The target is a DUF3862 domain-containing protein from Lacticaseibacillus pantheris, or possibly one domain of it.

Target sequence: MKTDRKNDITLDAYNKITTSTSYDDVNKQLGEPNSINESVFSGTTTLIAVYMNKDMTQFATITFTNNAVSSKTETNLK

The starting binder is a 125-residue nanobody: QVQLVESGGGSVQAGGSLRLSCAASGTIFGIVALGWFRQAPGKEREGVAALLVAIGSTYYADSVKGRFTVSLDNAKNTVYLQMNSLKPEDTALYYCAAIQRSPYDPLGRRGKIYWGQGTQVTVSA

Modelled complex:
């Protein structure tokens, strides 16, 4: 589990992530996530990636279903 | 809104251990993150450890990795910070924090940060 990132993510960058964007393309835009959790259920792969800013109060959670963004949430991004 | 009360601070010699507790009460629905922060005199408040409630992932400042552990007891609504191998540079006022989303706007993208009063940790050489 990793707590440092090269760059903090911004609300603007988060808002530009669209449904169906691939995991690799999200990471090109946001950098690598601080953690990922993967599960497979009935042939469907779900990946939950967390992108946490250095101050530990700002973060985004992006869920991928079969390698495509299916939902996203953010907390306190600026 | 959530209310947070820290306890467990105190004085300890270098190499010692302390366990901080943070009891959450009031309206606890919608808490998405719990964390520990610290502020030494003349310094900015810094993040120490965080826990994201939904997936249970934890995050640590580099300066405390391997020495501190954050955990949550859901039954008691209490988050802990186990601090081992304490160093004089860990001396600070430690704050518990929660990020809480409104139950009436669950699709809202913003949470508010709520802070405890702080508990002092002093580590002597």
């Amino acid at each position: 589990m990793k707590t440092d990132r090269k760059n903090d993510i911004t609300l603007d960058a988060y808002n530009k992530i669209t449904t169906s964007t691939s995991y690799d393309d999200v990471n090109k835009q946001l950098g690598e996530p601080n953690s990922i959790n993967e599960s497979v259920f009935s042939g469907t792969t779900t990946l939950i990636a967390v992108y946490m800013n250095k101050d530990m109060t700002q973060f985004a959670t992006i869920t991928f279903t079969n390698n495509a963004v299916s939902s996203k949430t953010e907390t306190n991004l600026k | 809104q959530v209310q947070l009360v820290e306890s467990g601070g105190g004085s300890v010699q270098a190499g010692g251990s302390l366990r901080l507790s943070c009891a959450a009460s009031g309206t606890i629905f919608g808490i998405v993150a719990l964390g520990w922060f610290r502020q030494a005199p003349g310094k900015e408040r810094e993040g120490v450890a965080a826990l994201l409630v939904a997936i249970g992932s934890t995050y640590y400042a580099d300066s405390v990795k391997g020495r501190f552990t954050v955990s949550l007891d859901n039954a008691k609504n209490t988050v802990y910070l186990q601090m081992n191998s304490l160093k004089p540079e860990d001396t600070a006022l430690y704050y518990c924090a929660a990020i809480q989303r409104s139950p009436y706007d669950p699709l809202g993208r913003r949470g508010k940060i709520y802070w405890g009063q702080g508990t002092q940790v002093t580590v002597s050489a």

The site spans target strands bearing Asn34, Ser35, Ile48, Val50, Met52, Phe59, Glu74 and Thr75, with loop residues including Met56, Thr57 and Asn76. Numbering is sequential along each chain and follows no antibody scheme.

All structures and outcomes here are computed, and none has been checked by experiment. Each candidate makes replacements in the parent sequence, the best binder so far, and these carry forward only if the prediction improves.

## Candidate 1: A33M

Does A33M improve or worsen predicted binding? It improves it, and this becomes the parent sequence. Both residues at this CDR1 position rest against target Phe59, but the longer, flexible methionine may cover the ring better. Meanwhile, binder Ile99 loses contact with target Thr75.

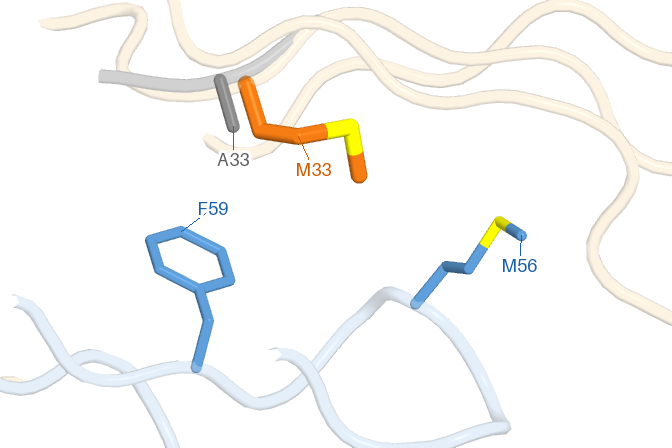
A33M appears with target Met56 and Phe59, with the old side chain gray, the new orange and the target's residues blue. Only one of the repeated predictions is pictured each time, with dashes for its possible hydrogen bonds; only those that persist from model to model count as bonds in the text.

## Candidate 2: L52V, Y59P

Do L52V and Y59P make a stronger or weaker predicted binder? A far weaker one. In CDR2, valine keeps target Val50 but no longer reaches Met52 or Phe59. Proline touches only target Met52, giving up tyrosine's broad packing and hydrogen bond to Ser35.

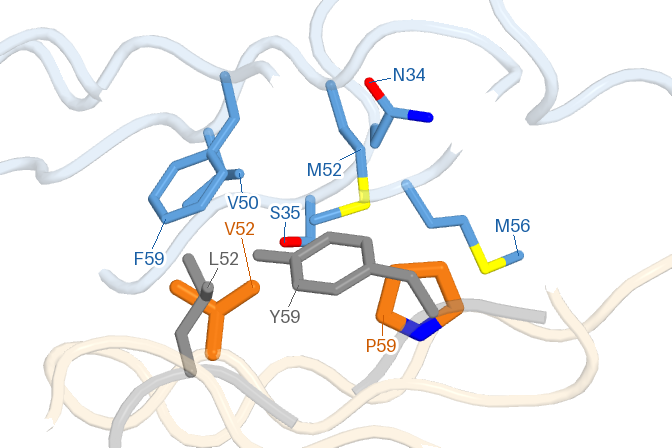
L52V and Y59P appear with target Asn34, Ser35, Val50, Met52 and Phe59.

## Candidate 3: S57R, R101G, G111R

Would the variant with S57R, R101G and G111R bind the target better or worse than the parent sequence? Worse, by prediction. Binder Arg57 hydrogen-bonds to target Ile36 and Asn37, and binder Arg111 to target Thr75. However, removing Arg101 from CDR3 erases its hydrogen bonds to target Glu74 and Thr75, which may outweigh those gains.

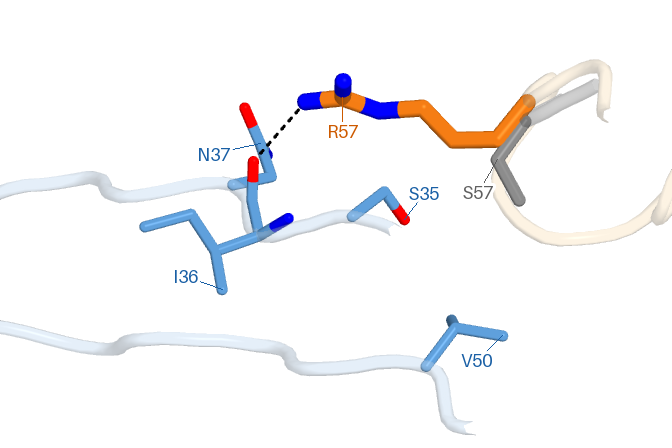
S57R appears with target Ser35, Ile36, Asn37 and Val50.

## Candidate 4: M33Y

Is the M33Y variant expected to bind more tightly or more loosely? More loosely. Tyrosine still meets target Phe59, and now also packs against Met56 and hydrogen-bonds to its backbone. Binder Ala50 loses that methionine, suggesting that the rigid ring disturbs the neighboring fit.

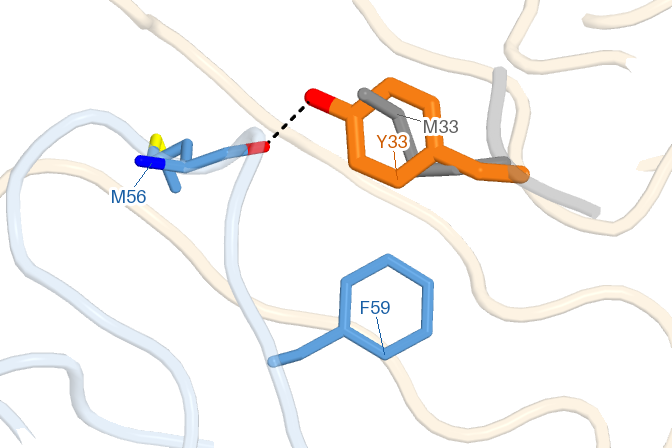
M33Y appears with target Met56 and Phe59.

## Candidate 5: S57Y, I99L, R109G

Do S57Y, I99L and R109G improve or worsen modelled binding? They worsen it. All gain target contacts: tyrosine around Asn34 and Ser35, leucine with Phe59 and Thr75, and glycine through backbone hydrogen bonds to Glu74 and Asn76. The cost may lie elsewhere, as binder Tyr59 loses target Ser35 and framework Phe37 loses target Thr57.

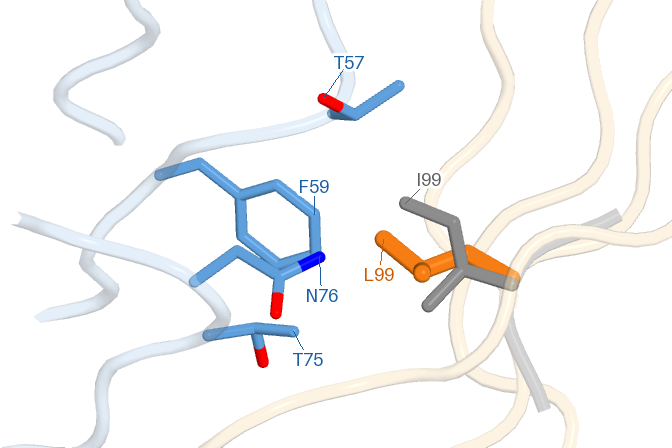
I99L appears with target Thr57, Phe59, Thr75 and Asn76.

## Candidate 6: R110I, G111N

With R110I and G111N, is the binder stronger or weaker? Neither; it is predicted to be equivalent. These CDR3 replacements remove arginine's glancing contacts and glycine's backbone hydrogen bond to target Asn76. Binder Ile99 regains target Thr75, perhaps compensating.

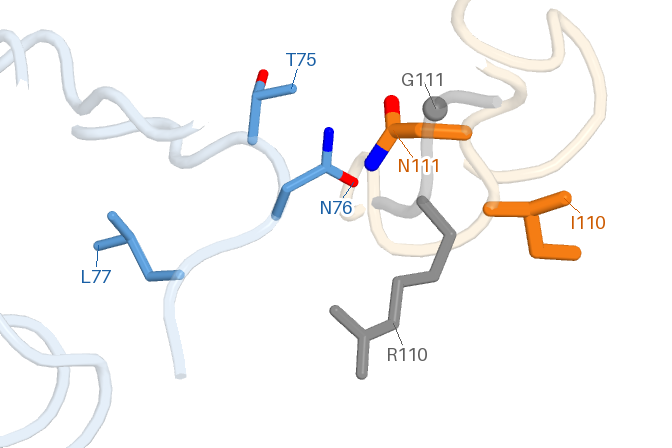
R110I and G111N appear with target Thr75, Asn76 and Leu77.

## Candidate 7: L52I, I99R, G111K

Would a variant with L52I, I99R and G111K bind better or worse? The prediction is far worse. No reliable bound arrangement emerges, so contacts cannot explain why. One possibility is that charged arginine fits poorly where binder Ile99 lies against target Thr57.

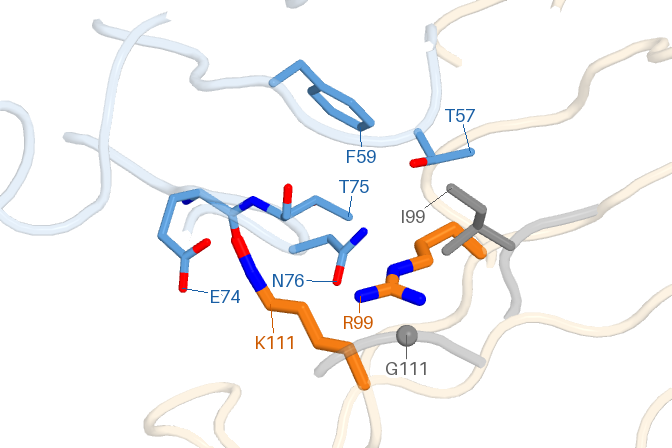
I99R and G111K appear with target Thr57, Phe59, Glu74, Thr75 and Asn76.

## Candidate 8: L52F, Y59H

Do L52F and Y59H tighten or loosen predicted binding? They loosen it. Phenylalanine keeps leucine's partners, but the shorter histidine loses tyrosine's hold on target Ser35 and Val50. CDR3 hydrogen bonds to target Thr75 and Asn76 also disappear, and either replacement could be responsible.

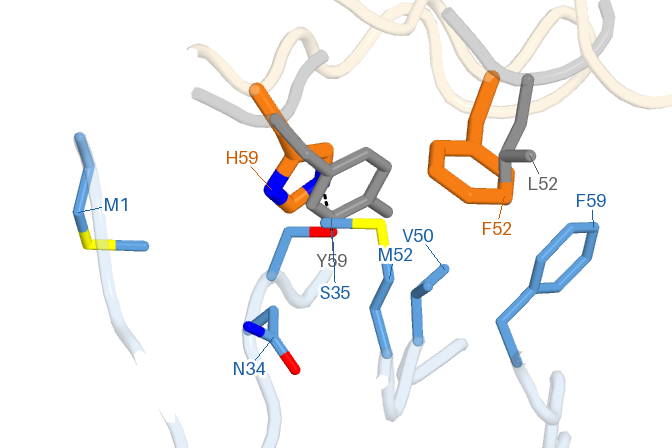
L52F and Y59H appear with target Asn34, Ser35, Val50, Met52 and Phe59.

## Candidate 9: I55L, D105N, G111A

Do I55L, D105N and G111A improve or worsen binding? Neither; the computed effect is neutral. In CDR2, leucine settles against target Ile48, which isoleucine only grazes. In CDR3, alanine loses the hydrogen bond to target Asn76, and position 105 has no lasting contact either way.

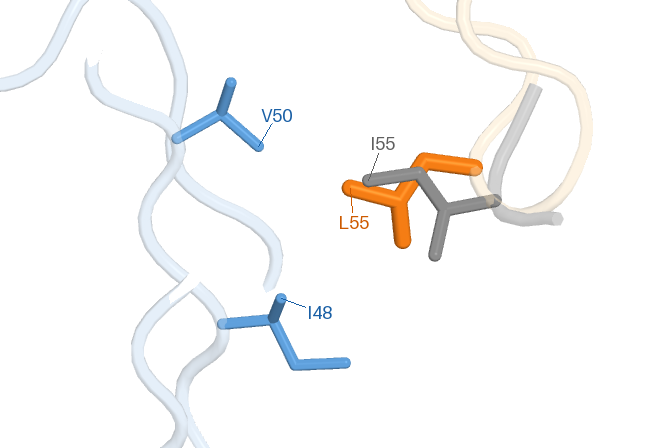
I55L appears with target Ile48 and Val50.

## Candidate 10: G111A

Does G111A alone give a stronger or weaker binder? Neither, by prediction. Alanine merely brushes target Thr75 and Asn76, so glycine's lost backbone hydrogen bond seems to matter little here.

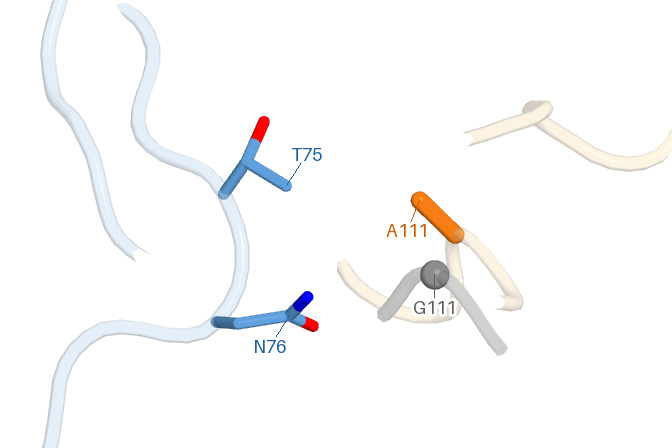
G111A appears with target Thr75 and Asn76.

## Candidate 11: L52F, G111A, I113F

Would the variant with L52F, G111A and I113F bind better or worse? Far worse, as modelled, and the binder cannot be placed reliably. Since G111A alone is neutral, suspicion falls on the phenylalanines, which may crowd target Val50, Met52 and Phe59 from CDR2, or Thr57 from CDR3.

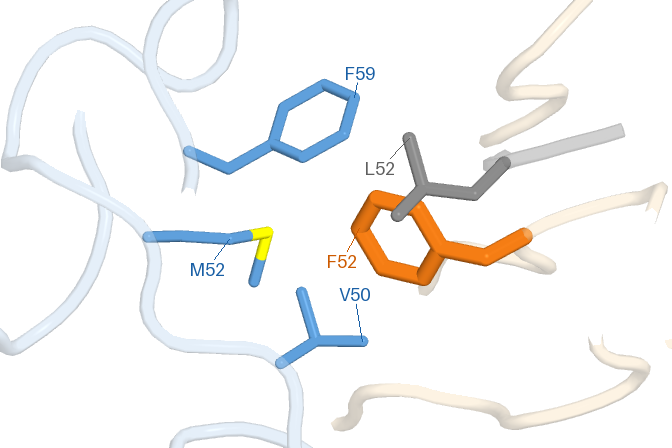
L52F appears with target Val50, Met52 and Phe59.

## Candidate 12: M33V, Y59V, G111L

With M33V, Y59V and G111L, is binding expected to be tighter or looser? Much looser. Binder Val33 keeps target Phe59, and the new leucine lies against target Thr75 and Asn76. However, binder Val59 lacks the hydroxyl to bond with target Ser35, and other CDR2 contacts with target Met52 and Met56 vanish, plausibly contributing to the drop.

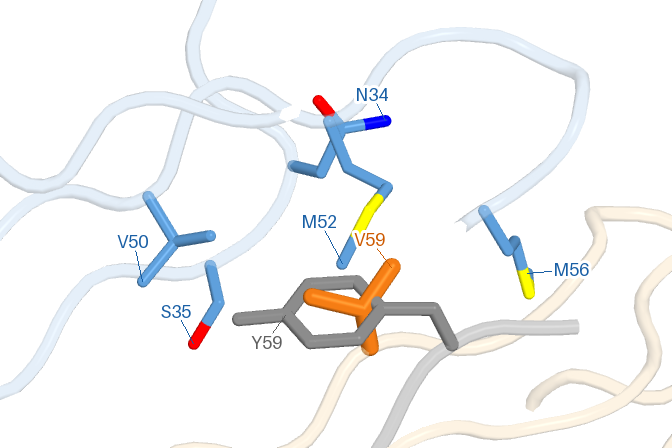
Y59V appears with target Asn34, Ser35, Val50, Met52 and Met56.

## Candidate 13: G108S, G111L

Do G108S and G111L improve or worsen predicted binding? They improve it, and both enter the parent sequence. Leucine supplies a side chain to pack against target Thr75 and Asn76, where glycine offers only backbone. Binder Ile99 also regains target Thr75, while binder Ile113 leaves target Thr57. Serine makes no lasting contact but could shape CDR3, so the credit cannot be divided.

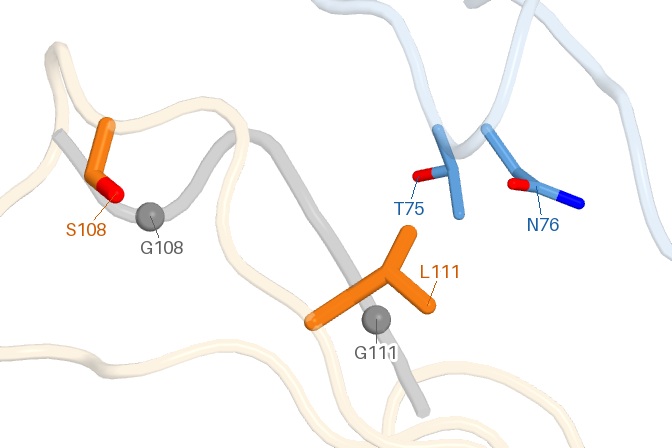
G108S and G111L appear with target Thr75 and Asn76.

## Candidate 14: I55L, I99L, L107Y

Do I55L, I99L and L107Y make a stronger or weaker predicted binder? A stronger one, which becomes the parent sequence. Binder Leu55 reaches target Ile48, and binder Leu99 keeps target Thr57 while trading Thr75 for the more hydrophobic Phe59. The new tyrosine has no settled partner.

Binder Val32 takes over from Met33 against target Phe59. In CDR3, Arg109 gains a backbone hydrogen bond to target Asn76 and binder Arg110 a salt bridge to target Glu74, whose backbone binder Arg101 releases. The gain may reflect this whole rearrangement.

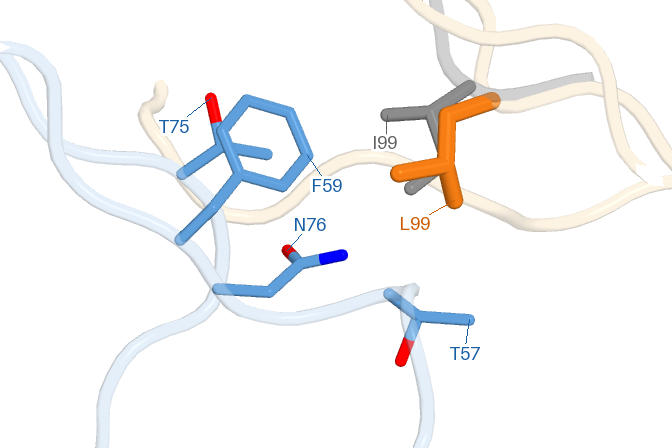
I99L appears with target Thr57, Phe59, Thr75 and Asn76.

## Candidate 15: L99I, S102D, L111A

Would a variant carrying L99I, S102D and L111A bind the target better or worse than the parent sequence? Far worse, by prediction. Isoleucine misses target Phe59, alanine only skims Thr75 and Asn76, and aspartate finds no regular partner. The salt bridge and binder Arg109's backbone bond also go, suggesting that CDR3 is less well seated.

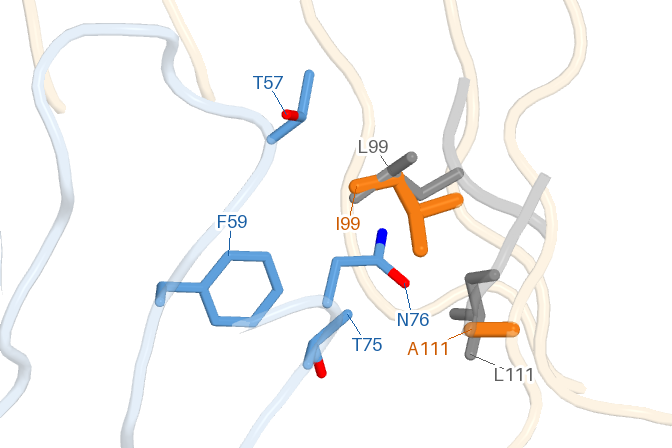
L99I and L111A appear with target Thr57, Phe59, Thr75 and Asn76.

## Candidate 16: L55V

Is the L55V variant predicted to bind more tightly or more loosely? Far more loosely. Valine loses target Ile48 and just grazes Asn37. Its shorter side chain probably cannot reach the hydrophobic surface.

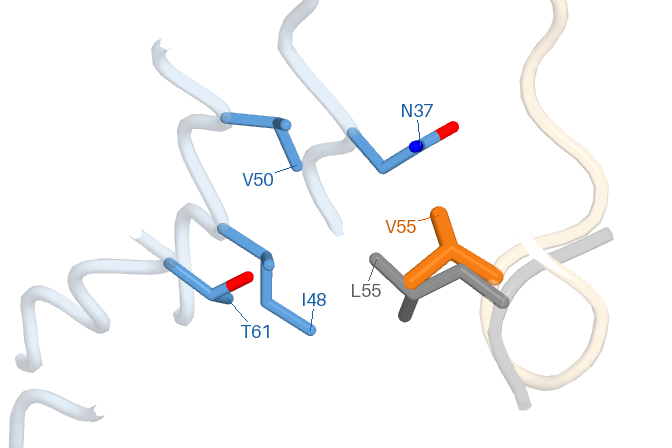
L55V appears with target Asn37, Ile48, Val50 and Thr61.

## Candidate 17: A50V

Does A50V improve or worsen computed binding? It worsens it greatly. This CDR2 position still touches target Met56, yet binder Arg109 and Arg110 lose their respective bonds to target Asn76 and Glu74. Extra bulk in a snug spot may shift the whole binder.

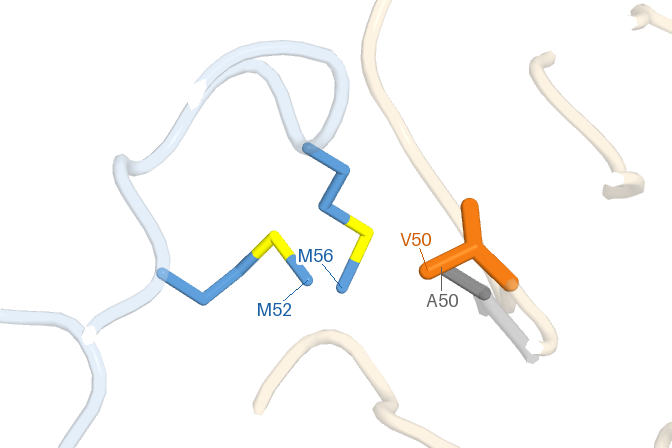
A50V appears with target Met52 and Met56.

## Candidate 18: S57A, L111A

With S57A and L111A, is the predicted binder stronger or weaker? Much weaker. Binder position 57 only grazes target Ser35 either way. Binder Ala111 keeps the backbone bond to target Asn76 but loses the packing against Thr75, the likelier cause. Binder Phe37 and Leu99 also lose target Met56 and Phe59, respectively.

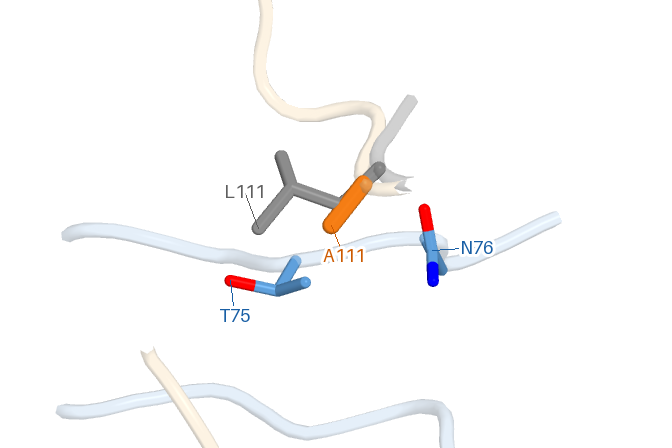
L111A appears with target Thr75 and Asn76.

## What the predictions favor

Candidate 14 is the best overall, predicted to bind far better than the start. It carries A33M, I55L, I99L, L107Y, G108S and G111L.

Final sequence: QVQLVESGGGSVQAGGSLRLSCAASGTIFGIVMLGWFRQAPGKEREGVAALLVALGSTYYADSVKGRFTVSLDNAKNTVYLQMNSLKPEDTALYYCAALQRSPYDPYSRRLKIYWGQGTQVTVSA

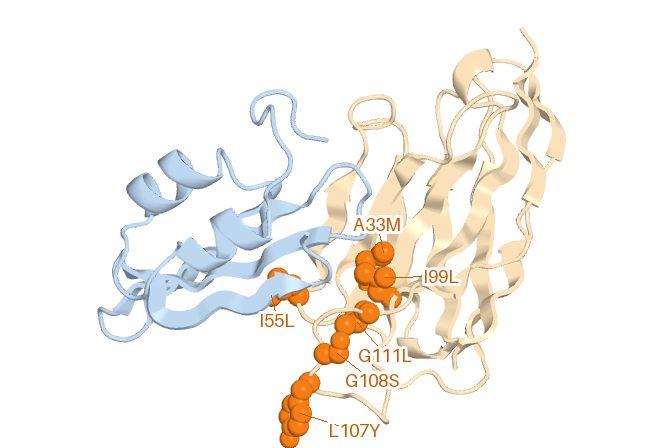
The final complex shows the target in pale blue and the binder in pale orange, with side chains changed from the start as orange spheres.

The predictions favor closely fitted hydrophobic side chains across the target's strands. In CDR2, that means Leu52 against target Val50, Met52 and Phe59, a residue with leucine's reach at 55 for target Ile48, and binder Tyr59 for broad packing and a hydrogen bond to target Ser35. A small binder Ala50 suits target Met56, which framework Phe37 also touches. In CDR1, methionine at 33 fares better than alanine or tyrosine, although Val32 ultimately holds the contact with target Phe59.

In CDR3, the favored combination places Leu99 against target Thr57 and Phe59, and binder Leu111 against target Thr75. Binder Arg109 and Arg110 add polar bonds along the target's Glu74 to Leu77 stretch.

The predictions argue against shortening binder position 55 or enlarging 50 and, less directly, against replacing Leu52 or Tyr59, putting a charge at 99 or trimming Leu111. They also warn against buying new hydrogen bonds at the expense of existing packing.